Scientist: Which surface does this minibinder cover? The target is a bacterial 8-oxo-dGTP diphosphatase.

Target sequence: MLPIIVTAAILREGETVLITRRPLQSKHGGLWEFPGGKLDPNETPQEGLRRELREELGIDSEVGDIFEVVYFRYPQTPVLILAYECRHLDGVIQNIEVSEHRWVPVTELHRYDILPADAPIIARLQR

Starting binder: MKLTKEEKQKIALKSVKKFLESFADALKRMVDELSDEEIEIHIAILFDLFALEAKKLNPENRKKAKKLLDKLIKEVKEKQEKKNQ

Predicted structure:
């Protein structure tokens, strides 16, 4: 079964990273995740991630190197997550397609109900 | 100051190579946890993403990037073979 390809952003400020909360009525509503989304046809992962950060948070970003690749087997459909180091360039973060955003110290990520597919990303951030 | 055409190509090639290396390294770390079919799916995805990433490369640099891709896939398959022994 072919996975859905998803991008994710690692946006840092000091020892914190940005996580966002899904809208309550969405799939997995109320859980936290790294910002990003499904890759559209014919865009690179970097193009897709810049688009998603603009759509969800209203910010311009620089997408750097890939940080981690995660394959996660959800019961319905597997996902392949392409997580990238990113830098915030312009714009004030707005909650456009997310219910909440929060800068969280990397050591405190365990306090949040973060999507299970993001666990390997958290583990790598904490090494 | 504007970058020359050749300077843009050098930057683009470096970016594509880093993408290939990072994806392949991650895939090598996952080989023991993936079935043979899942490994082949990741390789196919890497080829598809390479085609997109390489659009900005001139023909000479596309050949260089493709040579790296082939080398990295060979390394993944070698690790897969050791897993299956």
């Amino acid at each position: 079964m072919l996975p859905i390809i998803v991008t994710a952003a690692i946006l840092r400020e000091g020892e914190t990273v940005l996580i966002t909360r899904r809208p309550l009525q969405s799939k997995h509503g109320g859980l936290w995740e790294f910002p990003g989304g499904k890759l559209d046809p014919n865009e690179t992962p970097q193009e897709g991630l810049r688009r998603e950060l603009r759509e969800e948070l209203g910010i311009d970003s620089e997408v750097g190197d890939i940080f981690e690749v995660v394959y996660f087997r959800y019961p319905q459909t597997p996902v392949l997550i392409l997580a990238y180091e990113c830098r915030h360039l312009d714009g004030v973060i707005q909650n456009i397609e997310v219910s909440e955003h929060r800068w969280v110290p990397v050591t405190e990520l365990h306090r949040y109900d973060i999507l299970p597919a993001d666990a390997p990303i958290i583990a790598r951030l904490q090494r | 100051m504007k970058l020359t055409k050749e300077e843009k190509q050098k930057i683009a090639l470096k970016s594509v190579k880093k993408f290939l290396e990072s994806f392949a390294d991650a895939l090598k770390r996952m080989v023991d946890e993936l079935s043979d079919e899942e490994i082949e799916i990741h390789i196919a995805i890497l080829f598809d993403l390479f085609a997109l990433e390489a659009k900005k490369l001139n023909p000479e640099n596309r050949k260089k990037a493709k040579k790296l891709l082939d080398k990295l896939i060979k390394e993944v398959k070698e690790k897969q073979e050791k897993k299956n022994q």

Colleague: Two binder helices lie across a largely nonpolar patch of target strands, including Ile66, Val69, Tyr71, Leu80 and Leu82. Around it are the target's charged Asp65, Glu68 and Arg73, its N-terminus, and the start of a helix at Pro45. Structures and binding effects here are all computed, not measured, with each outcome reflecting how a predicted interface scores.

Scientist: Each step modifies the incumbent, the best design so far. What does glutamate in place of Lys18, in the first helix, do?

Colleague: It scores below the incumbent. Lys18 forms a salt bridge with the target's Asp65, so the substitution puts two negative charges together. Repulsion probably outweighs the packing gained elsewhere, and lysine stays.

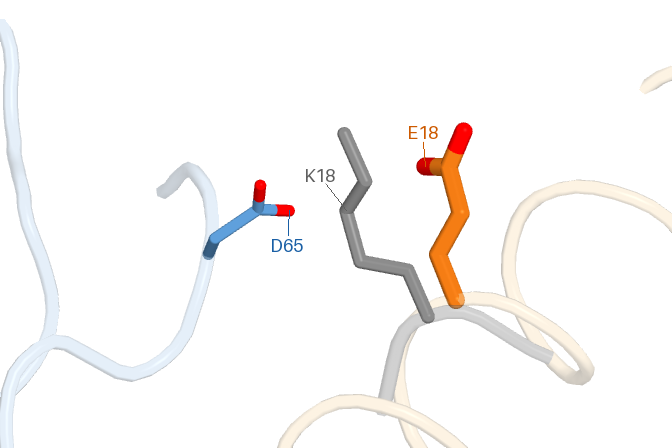
Glutamate in place of Lys18 near target Asp65, with the old side chain gray, the new one orange and target residues blue. In every panel, a dashed line is a polar contact in that particular model; the text goes by what most predictions agree on, which may be fewer bonds.

Scientist: And arginine in place of Lys14, one turn earlier?

Colleague: That scores above the incumbent and replaces it. Lys14 has no consistent contact, whereas the longer arginine reaches target Asp65. The salt bridge may help, though its appearance doesn't prove it causes the gain.

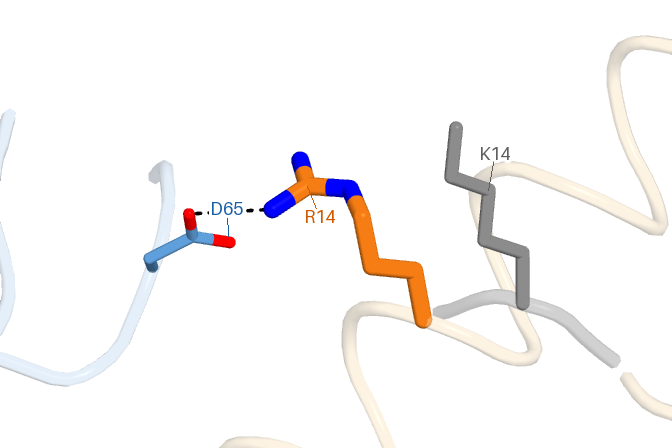
Arginine in place of Lys14, with target Asp65.

Scientist: What about glutamate in place of Ser22, midway along that helix?

Colleague: It scores far below. Serine sits lightly against target Ile66, Glu68 and Val69. With glutamate, the binder docks differently, and the new side chain pairs with target Arg73. The original site probably accommodates a negative charge poorly.

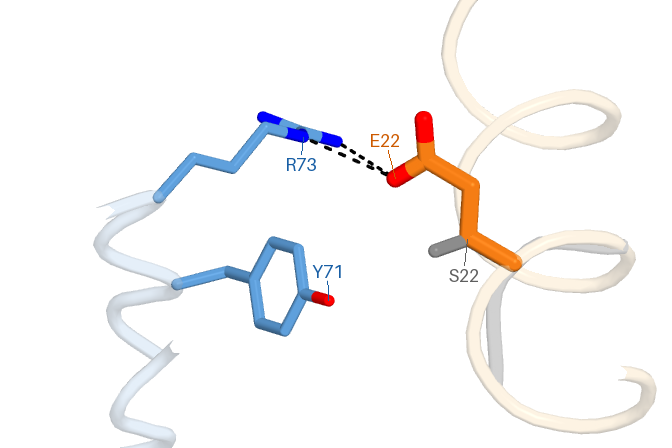
Glutamate in place of Ser22, with target Tyr71 and Arg73 and the old binder superimposed on the new pose.

Scientist: Methionine in place of Ala26, a turn further on?

Colleague: The design scores above the incumbent, so methionine is kept. Alanine touches only target Val69, while methionine extends across Val69, Val70 and Tyr71. Other contacts come and go, but a flexible nonpolar chain plausibly fills spare room over this strand.

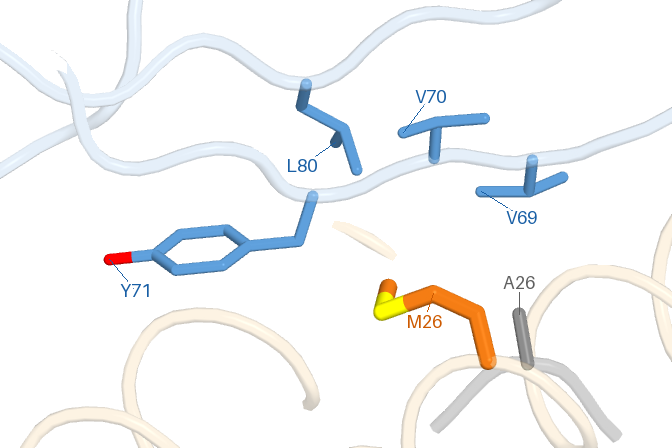
Methionine in place of Ala26, with target Val69, Val70, Tyr71 and Leu80.

Scientist: In the second helix, how does methionine in place of Leu52 fare?

Colleague: It scores about level, and leucine remains. Leucine grazes the target loop from Asn42 to Thr44, and methionine rests on Thr44. This edge position seems to accept either.

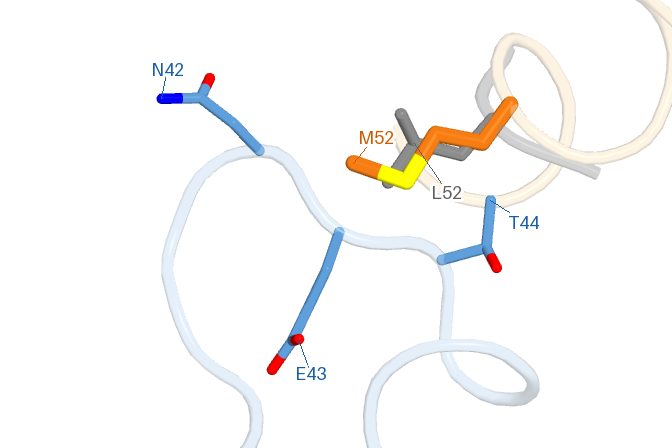
Methionine in place of Leu52, with target Asn42, Glu43 and Thr44.

Scientist: Suppose a step combines methionine in place of Phe23, tryptophan in place of Glu38 and threonine in place of Leu52.

Colleague: Together they score far below the incumbent. Met23 keeps phenylalanine's contacts with target Val69 and Leu80, and Thr52 meets target Thr44. Trp38, early in the second helix, trades a salt bridge with target Arg73 for packing against Met1, Pro3 and Pro78. The binder's His42 also leaves target Leu80. The lost bridge is a suspect, but no substitution is isolated.

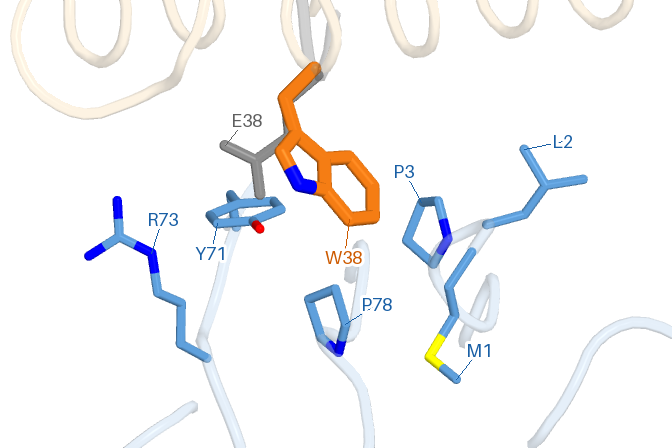
Tryptophan in place of Glu38, with target Met1, Leu2, Pro3, Tyr71, Arg73 and Pro78.

Scientist: How about glycine in place of Ser22, lysine in place of Phe23 and histidine in place of Glu33, all in the first helix?

Colleague: This also scores far below, and no reliable binding arrangement emerges. In the incumbent, Ser22 contacts target Ile66, Phe23 covers target Val69 and Leu80, and Glu33 brushes target Arg73. Glycine can weaken a helix and lysine is costly to bury, but the blame can't be apportioned.

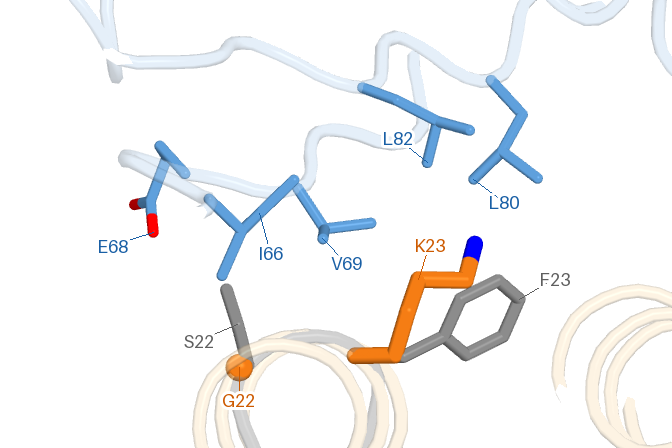
Lysine in place of Phe23 and glycine in place of Ser22, overlaid on the earlier pose, with target Ile66, Glu68, Val69, Leu80 and Leu82.

Scientist: Threonine in place of Ile41, in the second helix?

Colleague: The score is essentially unchanged, so the incumbent stands. Both side chains only skim the target's Leu2 and Pro3, which suggests little depends on this position.

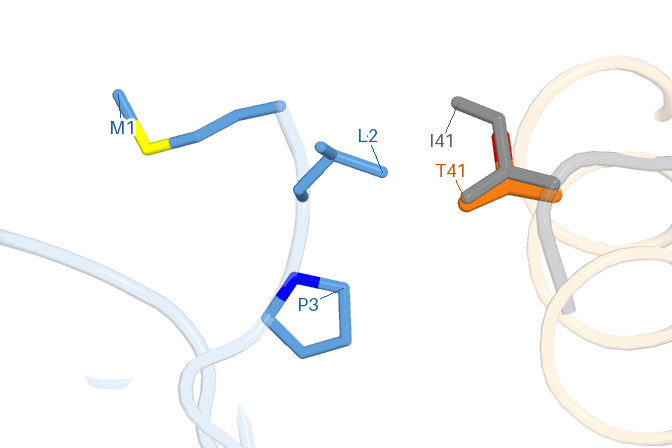
Threonine in place of Ile41, with target Met1, Leu2 and Pro3.

Scientist: And next door, tyrosine in place of His42?

Colleague: That one scores below. Histidine nestles among target Pro3, Tyr71 and Leu80. Tyrosine keeps the first two but loses Leu80, perhaps because its larger ring cannot settle into the same space.

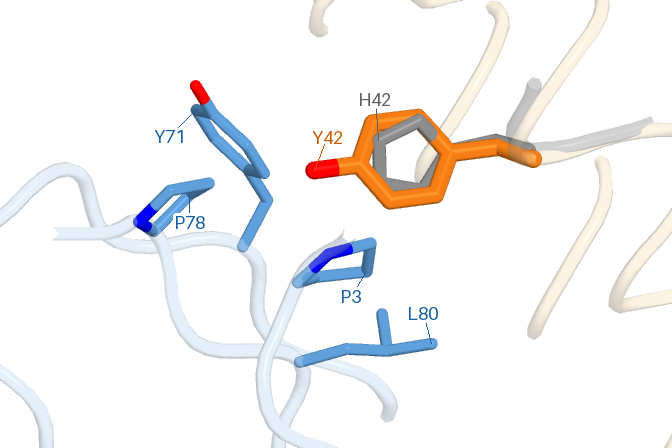
Tyrosine in place of His42, with target Pro3, Tyr71, Pro78 and Leu80.

Scientist: What happens with lysine in place of Ile45?

Colleague: It scores below the incumbent too. Isoleucine lies against target Pro3, whereas lysine meets target Ile5, and the binder's His42 loses target Leu80. A charge probably suits these nonpolar surroundings poorly.

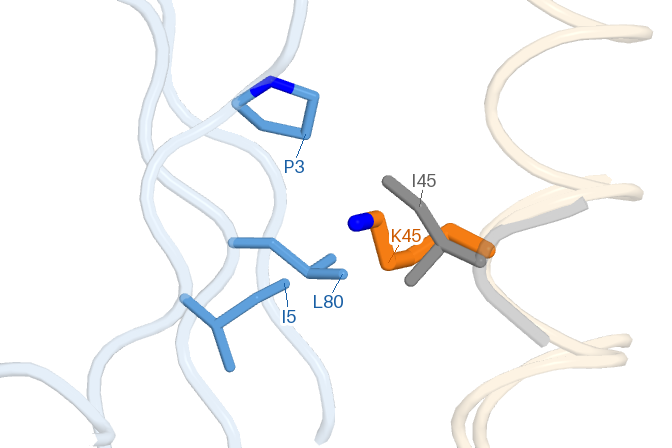
Lysine in place of Ile45, with target Pro3, Ile5 and Leu80.

Scientist: And lysine in place of Glu38?

Colleague: The result scores far below. The salt bridge with target Arg73 becomes a meeting of two positive charges, and the binder's His42 again loses target Leu80. This single substitution supports a preference for negative charge here, although it adds repulsion as well as removing attraction.

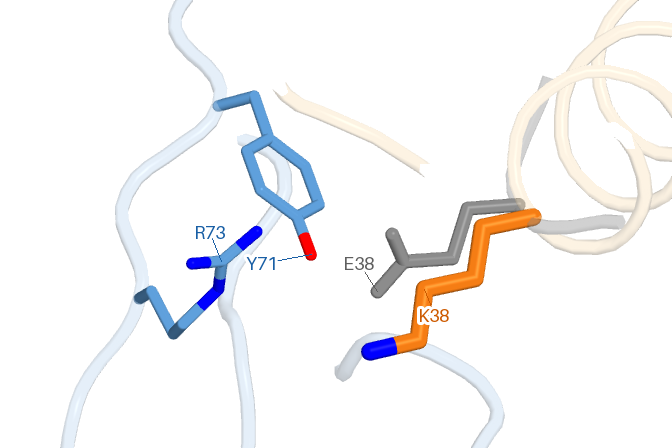
Lysine in place of Glu38, with target Tyr71 and Arg73.

Scientist: Further along that helix, what of alanine in place of Leu49?

Colleague: It scores far below the incumbent. Leucine makes only light contact with target Leu39, Pro45 and Leu82, and alanine makes no lasting contact. The binder's Glu53 also loses a hydrogen bond to target Tyr84. Such modest contacts hardly explain the drop, though leucine may fill a gap or brace the binder.

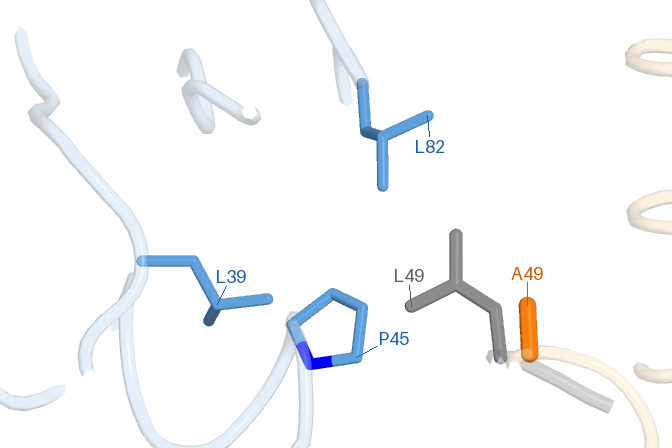
Alanine in place of Leu49, with target Leu39, Pro45 and Leu82.

Scientist: Back in the first helix, isoleucine in place of Phe19?

Colleague: Far below is where it scores, and the binder's placement becomes uncertain. Phenylalanine rests on target Ile66 and Leu82. Isoleucine is nonpolar too, but shorter and branched near the backbone, so reach and shape probably matter.

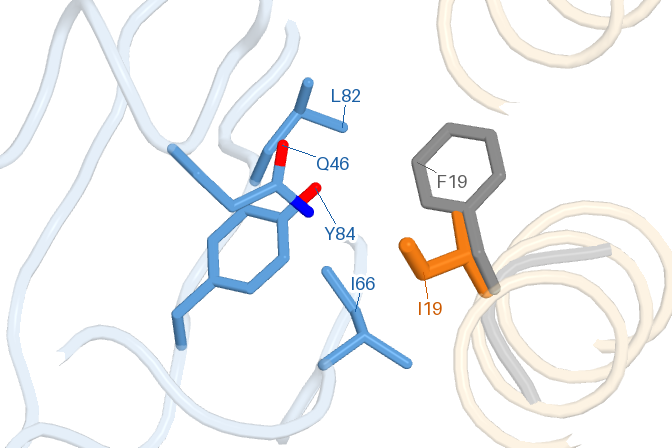
Isoleucine in place of Phe19, overlaid on the earlier pose, with target Gln46, Ile66, Leu82 and Tyr84.

Scientist: Take alanine in place of Ser22, methionine in place of Glu53 and serine in place of Lys56.

Colleague: The combination scores above the incumbent, and all three carry forward. Ala22 keeps the contact with target Ile66. In the second helix, Met53 exchanges hydrogen bonds to target Gln46 and Tyr84 for packing on Thr44 and Pro45. Ser56 gives up a faint contact with target Gln46. Better packing or alanine's helix preference could contribute, but no single substitution can take the credit.

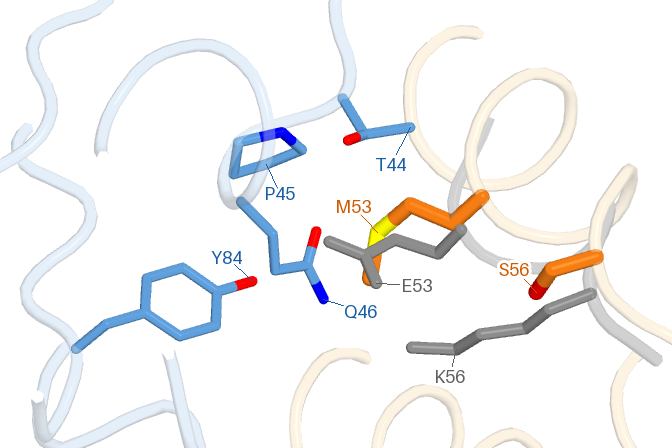
Methionine in place of Glu53 and serine in place of Lys56, with target Thr44, Pro45, Gln46 and Tyr84.

Scientist: From there, what does leucine in place of His42 give?

Colleague: It scores on a par, and histidine stays. Both contact target Tyr71 and Leu80. Set beside the tyrosine result, this suggests that fit matters more than having a ring.

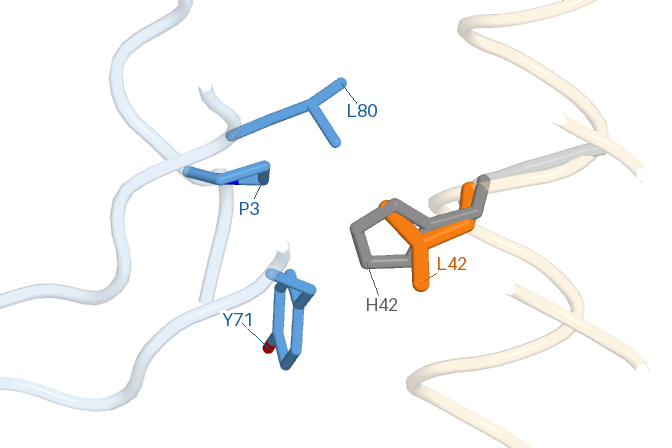
Leucine in place of His42, with target Pro3, Tyr71 and Leu80.

Scientist: Glutamine in place of Met53?

Colleague: The score hardly moves, so methionine remains. Glutamine preserves the packing on target Thr44 and Pro45 and adds a hydrogen bond to Gln46, while the binder's Met26 loses target Tyr71. Either long, uncharged side chain appears adequate.

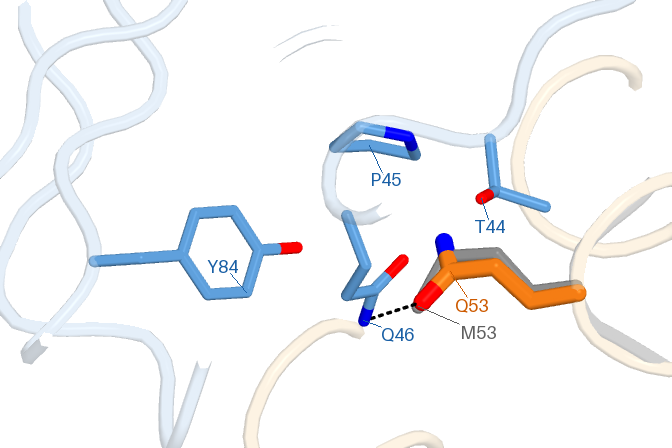
Glutamine in place of Met53, with target Thr44, Pro45, Gln46 and Tyr84.

Scientist: How does methionine in place of Arg14 compare?

Colleague: It scores about the same, and arginine is retained. Methionine loses the salt bridge to target Asp65 and finds no regular partner. The bridge therefore looks dispensable in this design, and the contacts don't fully explain arginine's earlier advantage over lysine.

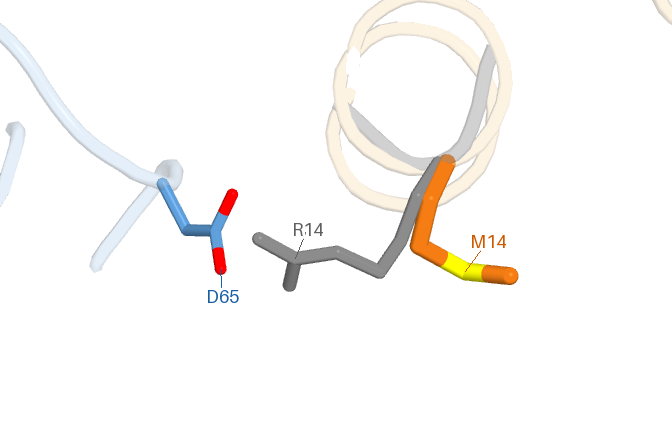
Methionine in place of Arg14, with target Asp65.

Scientist: Valine in place of Ala22?

Colleague: The two score roughly alike, leaving alanine in the incumbent. Valine adds target Glu68 and Val69 to the Ile66 contact, but the binder's Lys18 loses its bridge to target Asp65. The gains and losses may cancel.

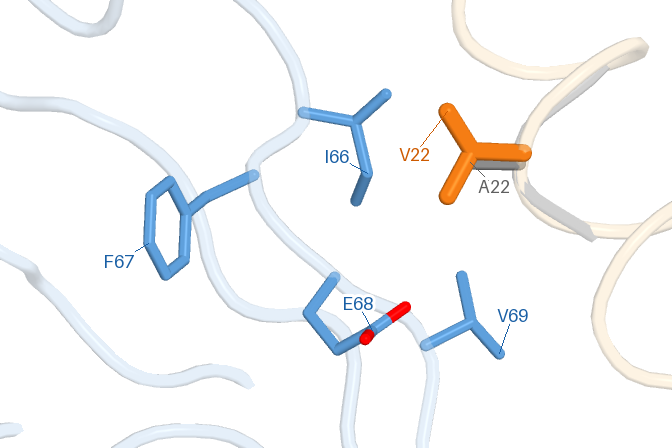
Valine in place of Ala22, with target Ile66, Phe67, Glu68 and Val69.

Scientist: And valine in place of Phe19?

Colleague: It scores far below. Valine still touches target Leu82, but the binder shifts. Its Lys18 leaves target Asp65 and approaches the similarly charged target Arg124, and its Ala22 loses target Ile66. As with isoleucine, a smaller branched side chain seems unable to hold the helix in position.

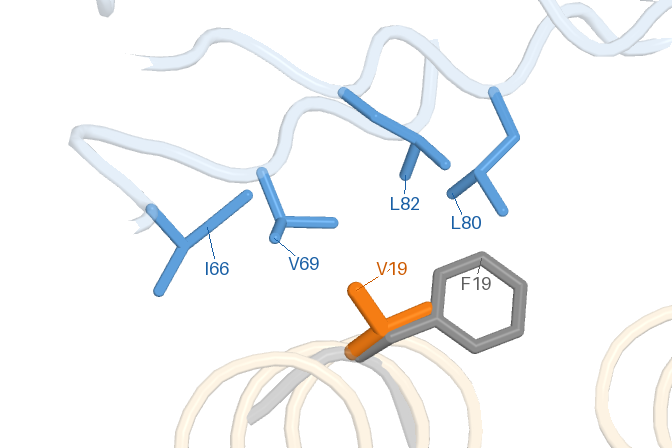
Valine in place of Phe19, with target Ile66, Val69, Leu80 and Leu82 and the old binder superimposed on the new pose.

Scientist: Which design comes out best overall?

Colleague: The one carrying Arg14, Ala22, Met26, Met53 and Ser56. It scores far above the start, with a confidently predicted interface.

Its sequence: MKLTKEEKQKIALRSVKKFLEAFADMLKRMVDELSDEEIEIHIAILFDLFALMAKSLNPENRKKAKKLLDKLIKEVKEKQEKKNQ

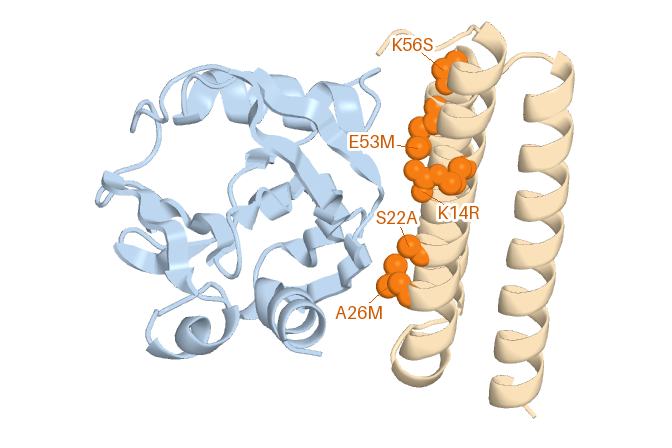
The whole final complex, with the target pale blue, the binder pale orange and side chains that differ from the start as orange spheres.

Scientist: So what does this target want from a binder?

Colleague: The predictions favor well-fitted nonpolar side chains over the target's strands. On the binder, that means Phe19 against target Leu82, Met26 across target Val69 and Tyr71, and a small, uncharged residue at 22 beside target Ile66. Phe23, Met30 and Leu34 extend that cover, though none is tested alone. The second helix does best with histidine or leucine at 42, Ile45 and Leu49, and either methionine or glutamine serves at 53.

At the rim, the predictions favor complementary charges, with Lys18 facing target Asp65 and Glu38 facing target Arg73. Binder positions 14, 41 and 52 allow some latitude. They argue against reversing those two charges, putting glutamate at 22 or lysine at 45, enlarging 42 to tyrosine, and shrinking Phe19 or Leu49.